Tuning a nanobody against the RNA methyltransferase RlmH

The target is ribosomal RNA large subunit methyltransferase H (RlmH) from Caldisericota, possibly one domain of the full protein.

Target sequence: MKIKIFAVDRLKKDYNKMAALDYLERIKYYISIEVIEVTEEKLPKFISKENYNIILDEKGNELTSVELSQFIQKLLSSQSKDIAFFIGGAEGFSSEVKGKGDYTLSLSKLTLPHELARVILLEQIYRAFTIINNEKYHK

Starting nanobody: QVQLVESGGGLVQPRGSLRLSCAASGFTFKDFGMSWYRQAPGKEREMVSTINPEGDKTNYSDSVKGRFTISRDNAKNTVYLHMNSLKPEDTAVYYCNAPALPGLPWGQGTQVTVSS

Backbone model:
């Protein structure tokens, strides 16, 4: 899978499941992608040097949607590594775990519910591909 | 080096059929969705059809829906466009590309000409 999303726990709320599935299915027209639900304890074990590892954290680097699209395009055009996103649990990631990542990304300065953060990540990945292709979705 | 080589175009009578091929190399073809595009003289390039990496989901522009069929063979790194019921409006140079990798160089394309 070219893009992997490692996320702590399954989605519990039906509206989040439906939204996440909708964006995931849209992304799948562009690229191979999977969401892998893991325990918080096991998640750091999936951080591999074979991937470009992006750690989600509210104190990470903030990007506009255009900047995120350019970042994703650069990673994909290099063709050297698969992309892995990591979404932690309610307490986030330790400094040690963040130190293992290649990049730390913030979706918002606002505190987001754990499940909504996953939906927003999927929406922003989809949006990035629409920007890359000059589609009307992004304004 | 990434290469996209389109073939199978030609001159055909209205209501005729053609099968286009696009051979891809230099990237992990199976991981990317593929699209066919066309460009008529004096017009912008437009997407005609798209197929997901696995090949089990497809989409078509309204102008070709029901007449064209996209398919792929991941073992051969090839995407196909089967064109039926061709119309003069389908006359264009046809190209393939990967929408997730817009920086890939375009191939030379393959000319489809439907006589009027």
């Amino acid at each position: 899978m070219k893009i992997k999303i490692f996320a702590v726990d399954r989605l519990k709320k039906d509206y989040n499941k439906m939204a996440a599935l909708d964006y995931l299915e849209r992304i799948k027209y562009y690229i191979s992608i999977e969401v892998i639900e893991v325990t918080e304890e096991k998640l750091p074990k999936f951080i591999s040097k074979e991937n470009y590892n992006i750690i989600l954290d509210e104190k990470g680097n903030e990007l506009t949607s255009v900047e995120l699209s350019q970042f994703i395009q650069k990673l994909l055009s290099s063709q050297s590594k698969d992309i892995a996103f990591f979404i932690g649990g309610a307490e986030g990631f330790s400094s040690e775990v963040k130190g293992k990542g290649d990049y730390t990304l913030s979706l918002s300065k606002l505190t987001l519910p754990h499940e909504l953060a996953r939906v927003i990540l999927l929406e922003q990945i989809y949006r990035a591909f629409t920007i890359i292709n000059n589609e009307k979705y992004h304004k | 080096q990434v290469q996209l080589v389109e073939s199978g175009g030609g001159l055909v009578q209205p209501r005729g059929s053609l099968r286009l091929s696009c051979a891809a190399s230099g990237f992990t073809f199976k991981d990317f969705g593929m699209s066919w595009y066309r460009q008529a003289p004096g017009k912008e390039r437009e997407m005609v059809s798209t197929i997901n990496p696995e090949g089990d989901k497809t989409n078509y522009s309204d102008s070709v829906k029901g007449r064209f069929t996209i398919s792929r063979d991941n073992a051969k790194n090839t995407v196909y466009l089967h064109m039926n019921s061709l119309k003069p409006e389908d006359t264009a140079v046809y190209y393939c590309n990967a929408p997730a990798l817009p920086g890939l160089p375009w191939g030379q394309g393959t000319q489809v000409t439907v006589s009027s």

The site combines target helices bearing Tyr29, Tyr30, Leu76 and Phe129 with loop residues such as Lys2, Ile31 and Ser32. Numbering runs sequentially along each chain, without an antibody scheme. All structures and binding changes here come from computation, and none from measurement. Every swap is in the binder, and each mutant is built from and compared with the parent, the best design so far.

1. How does A100F compare with the parent? Result: It probably underperforms by a wide margin. Ala100 in CDR3 rests against target Tyr30 and Phe129, and with phenylalanine no reliable binding pose emerges. The space likely cannot hold a ring.

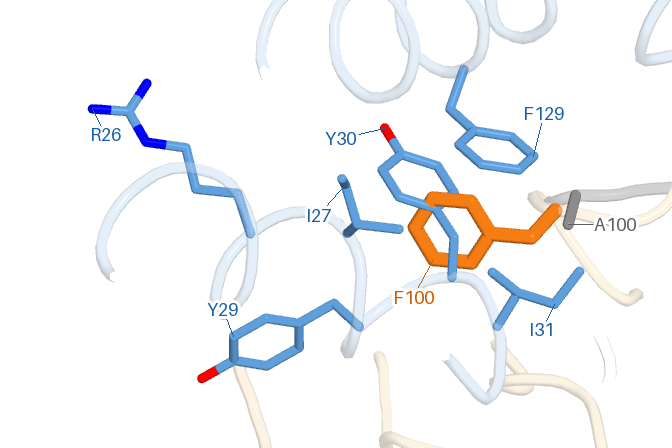
A100F laid onto the parent's pose near target Tyr30 and Phe129, with the old side chain gray, the new one orange and target residues blue. In every panel, a dashed line is a polar contact in that particular model; the discussion ignores those that don't recur across predictions.

2. Do D31W, F32E and G33P together raise, lower or preserve binding? Result: They lower predicted binding sharply, leaving no dependable pose. In the parent's CDR1, Asp31 hydrogen-bonds to target Ser32, Phe32 lies against target Lys2 and Ile31, and Gly33 pairs backbones with target Tyr30. Proline cannot donate a backbone hydrogen bond, but any of these swaps could be responsible.

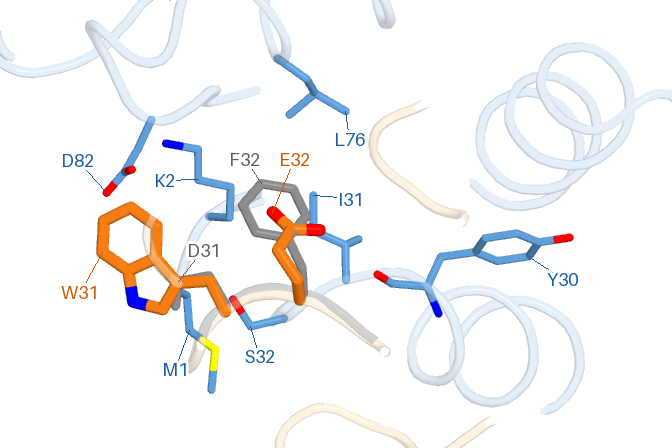
D31W and F32E laid onto the parent's pose near target Lys2, Ile31 and Ser32.

3. What is the expected effect of P53M? Result: Improvement. Pro53 in CDR2 touches target Ile31 and Ser32. Methionine contacts target Lys28 and Ser32 and forms a backbone hydrogen bond with Lys28, while binder Asn52 and Asn59 settle against target Tyr29. A longer, more flexible residue may let the loop fit better. This mutant becomes the parent.

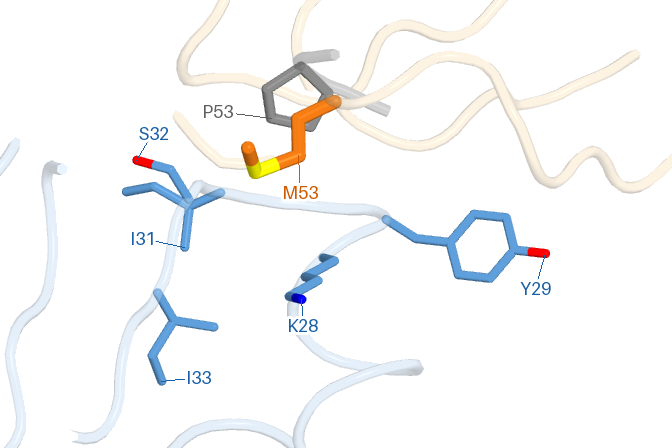
P53M beside target Lys28, Ile31 and Ser32.

4. With K57E, T58A and L101F, does the binder become less sticky? Result: Yes, far less in the prediction, with no trustworthy pose. Lys57 in CDR2 has a salt bridge to target Glu25, which glutamate could turn into repulsion. Thr58 only grazes target Tyr29, as Leu101 in CDR3 does target Leu76. The individual effects cannot be separated.

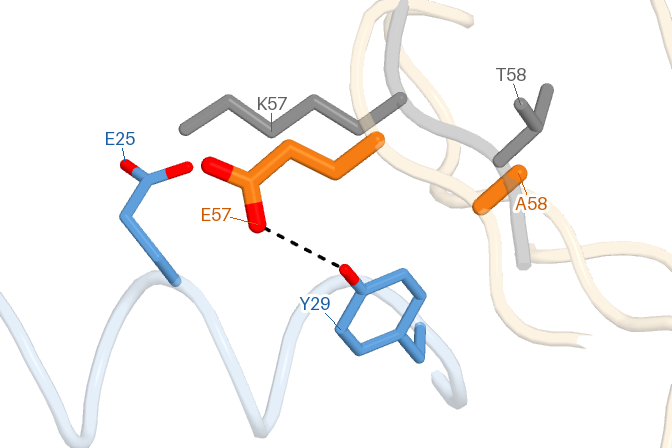
K57E and T58A near target Glu25 and Tyr29.

5. Might N59R make this a weaker binder? Result: Not weaker; it is predicted to be stronger. Both side chains at this CDR2 position lie against target Tyr29, so the contacts do not explain the gain, though arginine's long, charged side chain generally suits an aromatic ring. Arg59 joins Met53 in the parent.

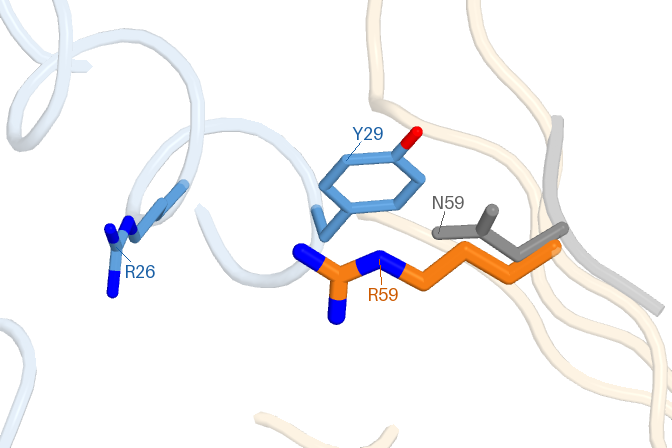
N59R beside target Arg26 and Tyr29.

6. Is the P99M mutant going to bind worse? Result: Yes, it is computed to be much worse. Methionine keeps this CDR3 residue's contact with target Tyr30 and backbone hydrogen bond to target Asn133, and adds packing on Tyr29 and Asn133. Binder Thr50 gains hydrogen bonds to Tyr29. However, the binder loses Met53's bond to Lys28, Lys57's salt bridge and Ala100's contact with Tyr30. The interface appears to shift, and extra local contacts do not ensure a gain.

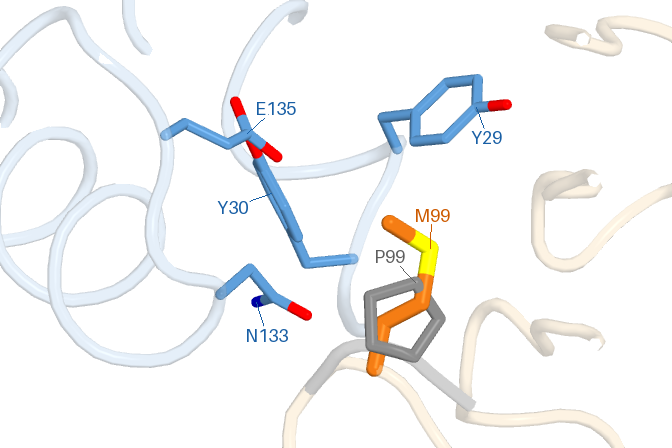
P99M among target Tyr29, Tyr30 and Asn133.

7. How does R59K measure up to the parent? Result: It probably matches it. Lysine rests on target Tyr29 as arginine does, suggesting that either long, positive side chain serves. The parent keeps Arg59.

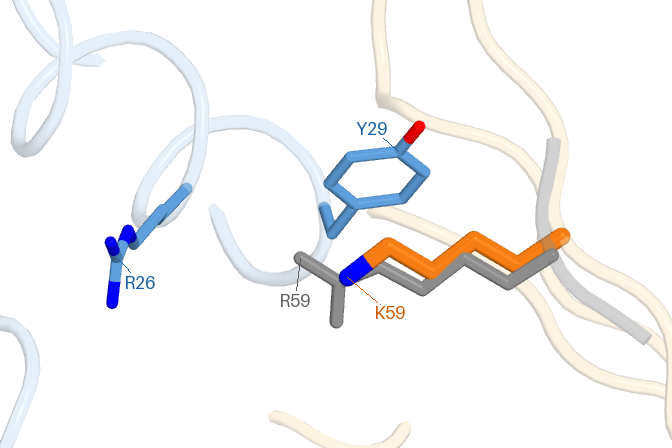
R59K beside target Arg26 and Tyr29.

8. Does A100W raise, lower or preserve binding? Result: It greatly lowers predicted binding, and no convincing pose remains. Tryptophan is bulkier still than phenylalanine, supporting the inference that the gap by target Tyr30 and Phe129 needs a small residue.

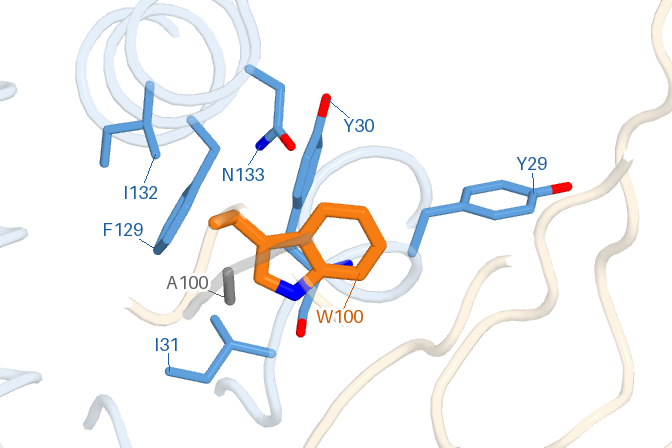
A100W laid onto the parent's pose near target Tyr30, Ile31 and Phe129.

9. What verdict describes the expected effect of I51T? Result: Decline. Isoleucine and threonine at this CDR2 position both just brush target Tyr29, so the contacts offer no explanation. Position 51 usually faces the nanobody core, where a polar residue may support the loop less well.

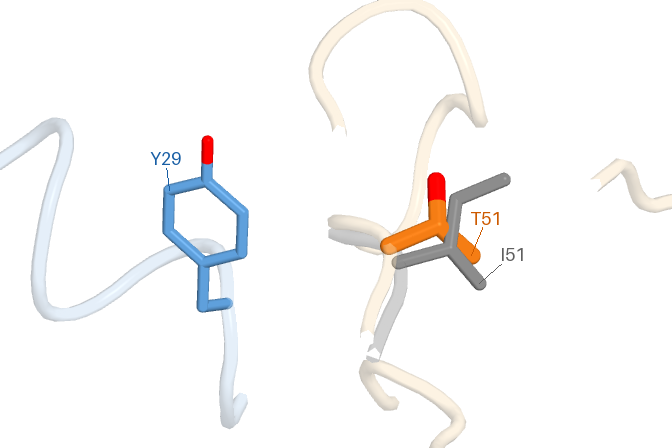
I51T near target Tyr29.

10. Does F32N leave the binder less sticky? Result: Yes, the modelled loss is large. Phe32 presses against target Lys2 and Ile31, whereas asparagine only skims target Tyr30 and Ile31. A small polar group seems unable to replace the ring's broad hydrophobic surface.

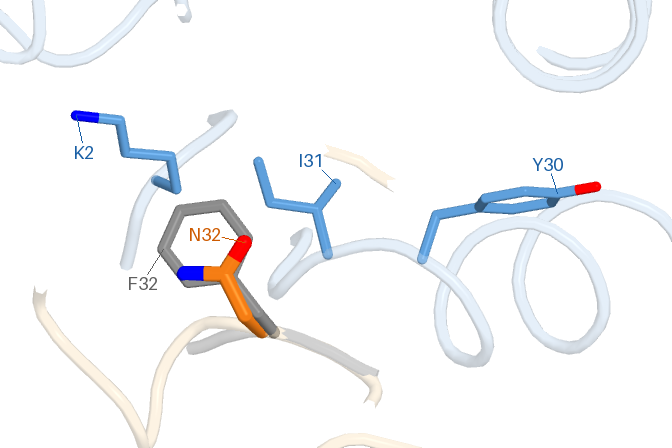
F32N beside target Lys2, Tyr30 and Ile31.

11. Would L104S weaken the binder? Result: Yes, it is predicted to be weaker. Neither residue at this CDR3 position makes lasting contact with the target, but nearby Pro102 moves from target Ile132 to Leu76 and Ser77. The effect is probably indirect, through the loop's shape.

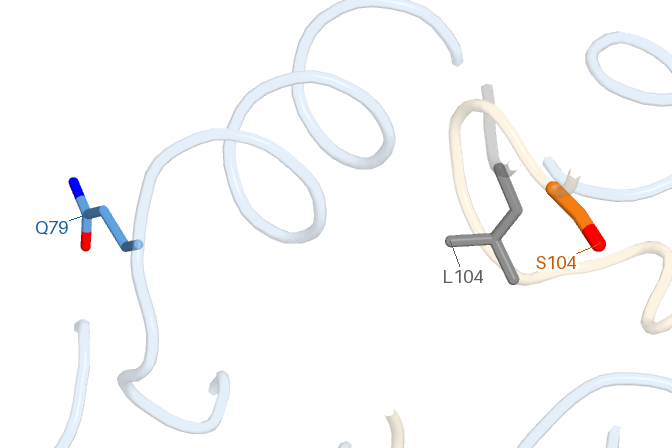
L104S near target Gln79.

12. Will a mutant combining P99M, L101T and P102L bind worse? Result: No, it is expected to bind better. In CDR3, Thr101 sits against target Leu76 and Ser77, where leucine only grazed Leu76. Leu102 keeps proline's contact with target Ile132, adds Asn133, and makes a backbone hydrogen bond to target Gln73.

Met99 contacts target Tyr29, Tyr30 and Asn133 as in mutant 6. Again Thr50 gains its hydrogen bonds, while Met53's bond to Lys28 and Lys57's salt bridge disappear. Since P99M alone fares badly, its value seems to depend on its neighbours, though no single swap can take the credit. All three enter the parent.

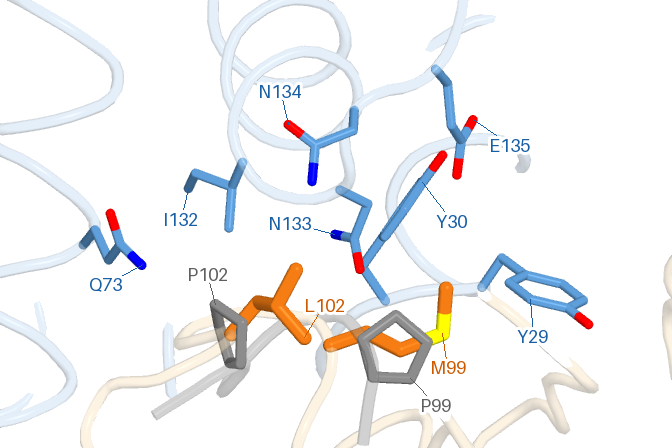
P99M and P102L among target Tyr29, Tyr30, Gln73, Ile132 and Asn133.

13. How does L104R fare against this parent? Result: It is probably about level. Leu104 now touches target Gln73 and Ser77, and so does arginine. Its long aliphatic stem may stand in for leucine, as serine could not in the earlier parent. Leu104 stays.

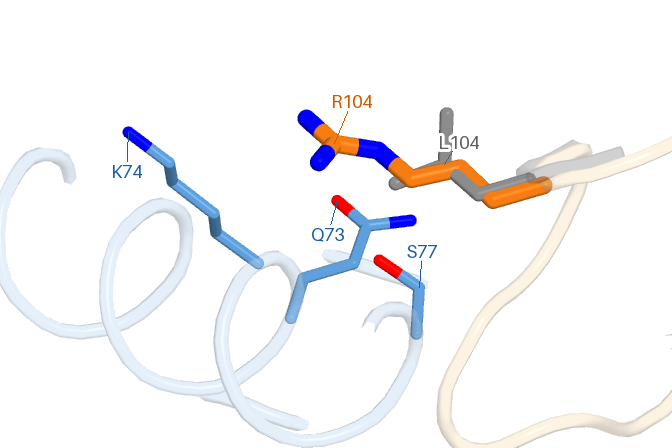
L104R beside target Gln73, Lys74 and Ser77.

14. Do F32L, K57D and L102I raise, lower or preserve binding? Result: They lower it in the prediction. CDR1 shifts toward target Met1: Leu32 touches it in place of Lys2, and Asp31 loses its Lys2 contact and one hydrogen bond to target Ser32. Asp57 adds a backbone hydrogen bond to target Tyr29, but Ile102 no longer packs against target Asn133, and binder Arg59 loses a salt bridge that the parent makes to target Glu135. The losses seem to outweigh the gains, with no one swap isolated.

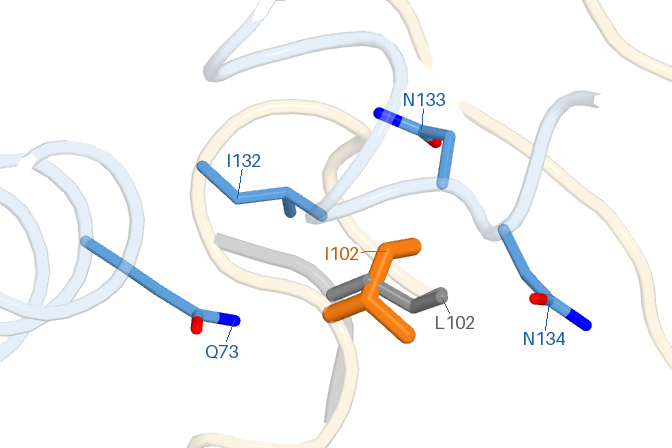
L102I beside target Gln73, Ile132 and Asn133.

15. What is expected from T50L, M99N and L102N together? Result: Decline, and a steep one, with no reliable pose. Leucine lacks the hydroxyl that Thr50 offers target Tyr29. The asparagines replace hydrophobic side chains lying against target Tyr29, Tyr30 and Ile132. Any of these changes could contribute.

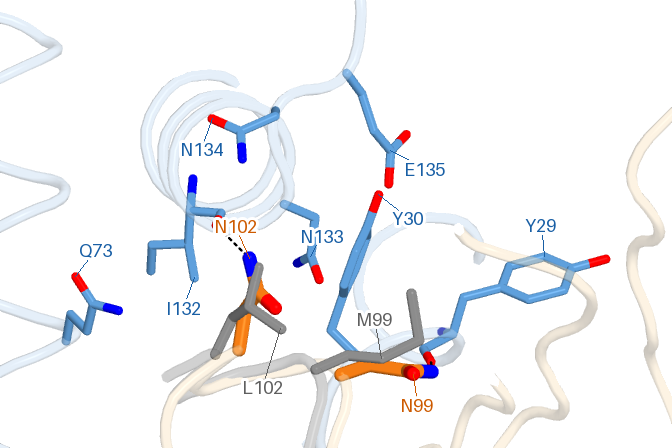
M99N and L102N among target Tyr29, Tyr30, Ile132 and Asn133.

16. With G33P, I51V and L104F, is the binder less sticky? Result: Yes, much less by computation, and its placement becomes uncertain. Proline again threatens Gly33's backbone pairing with target Tyr30. Valine trims a residue that scarcely meets the target, and phenylalanine adds bulk by target Gln73 and Ser77. G33P is a suspect shared with mutant 2, but is not tested alone.

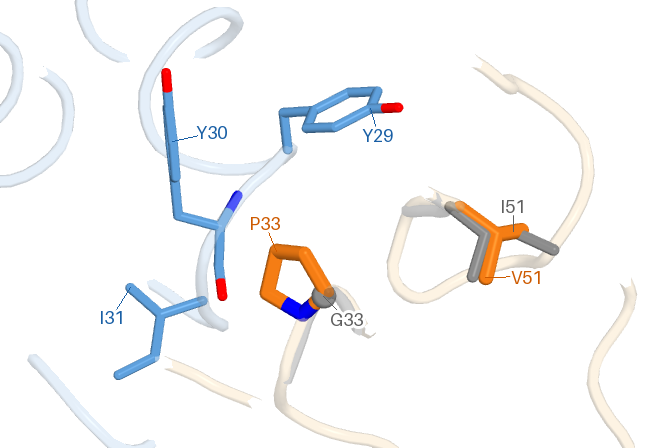
G33P and I51V laid onto the parent's pose near target Tyr29, Tyr30 and Ile31.

17. Might D31N, F32D and G33K make a weaker binder? Result: Yes, the prediction is far weaker, without a credible pose. These swaps alter the stretch of CDR1 that hydrogen-bonds to target Tyr30 and Ser32. Replacing Phe32 with a polar residue is already known to score poorly, and lysine may crowd position 33, but their shares are unknown.

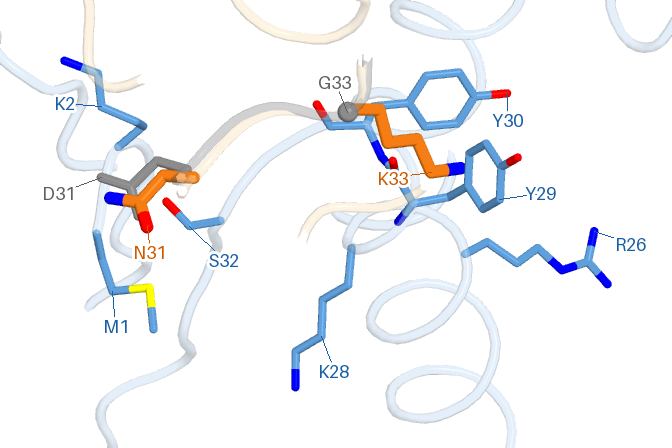
D31N and G33K laid onto the parent's pose near target Lys2, Tyr30 and Ser32.

18. Is the G33S mutant going to bind worse? Result: Yes, it is predicted to be far worse, with no dependable pose. This swap isolates position 33. Serine can still make backbone hydrogen bonds, so pairing with target Tyr30 probably needs glycine's tiny size or backbone freedom, which also fits the proline and lysine mutants.

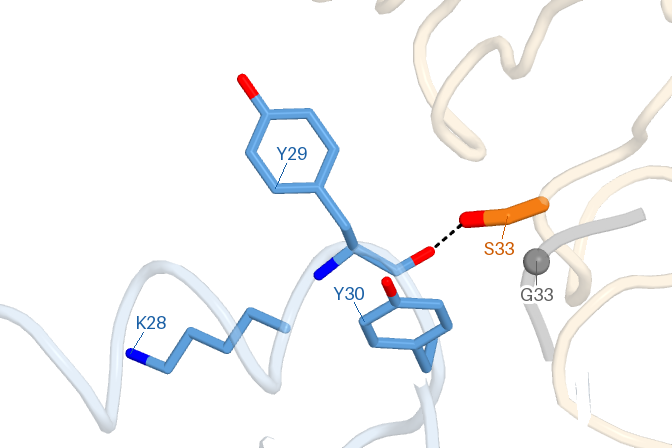
G33S laid onto the parent's pose near target Lys28, Tyr29 and Tyr30.

The best design overall is mutant 12, carrying P53M, N59R, P99M, L101T and P102L. It is predicted to bind far better than the starting nanobody, and its interface is modelled with confidence.

Final sequence: QVQLVESGGGLVQPRGSLRLSCAASGFTFKDFGMSWYRQAPGKEREMVSTINMEGDKTRYSDSVKGRFTISRDNAKNTVYLHMNSLKPEDTAVYYCNAMATLGLPWGQGTQVTVSS

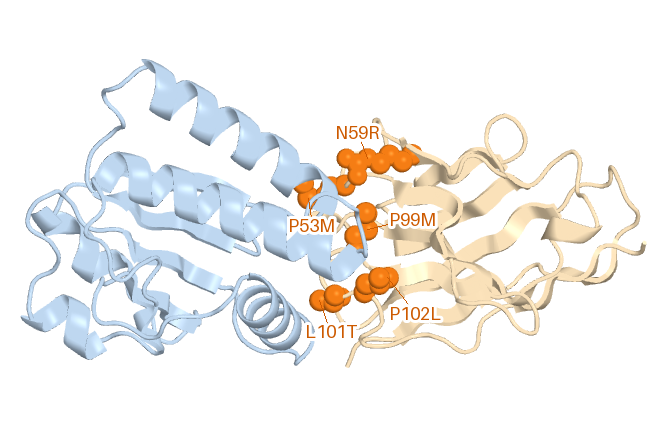
The final complex, with the target pale blue, the binder pale orange and side chains that differ from the start as orange spheres.

For this target, the predictions favor a CDR1 that pairs backbones with target Tyr30 and Ser32 through Gly33 and Asp31, while Phe32 covers target Lys2 and Ile31. In CDR2 they favor methionine at 53, hydrophobic Ile51, and a long, positive side chain at 59 against target Tyr29, which Thr50 also hydrogen-bonds. In CDR3 they favor small Ala100 by target Phe129, with Met99, Thr101 and Leu102 as a set spanning target Tyr30, Leu76, Gln73 and Ile132. Position 104 accepts leucine or arginine.

The predictions argue against replacing Gly33, putting rings at 100, placing small polar residues at 32, 51 or 104, and introducing Met99 without its accompanying swaps.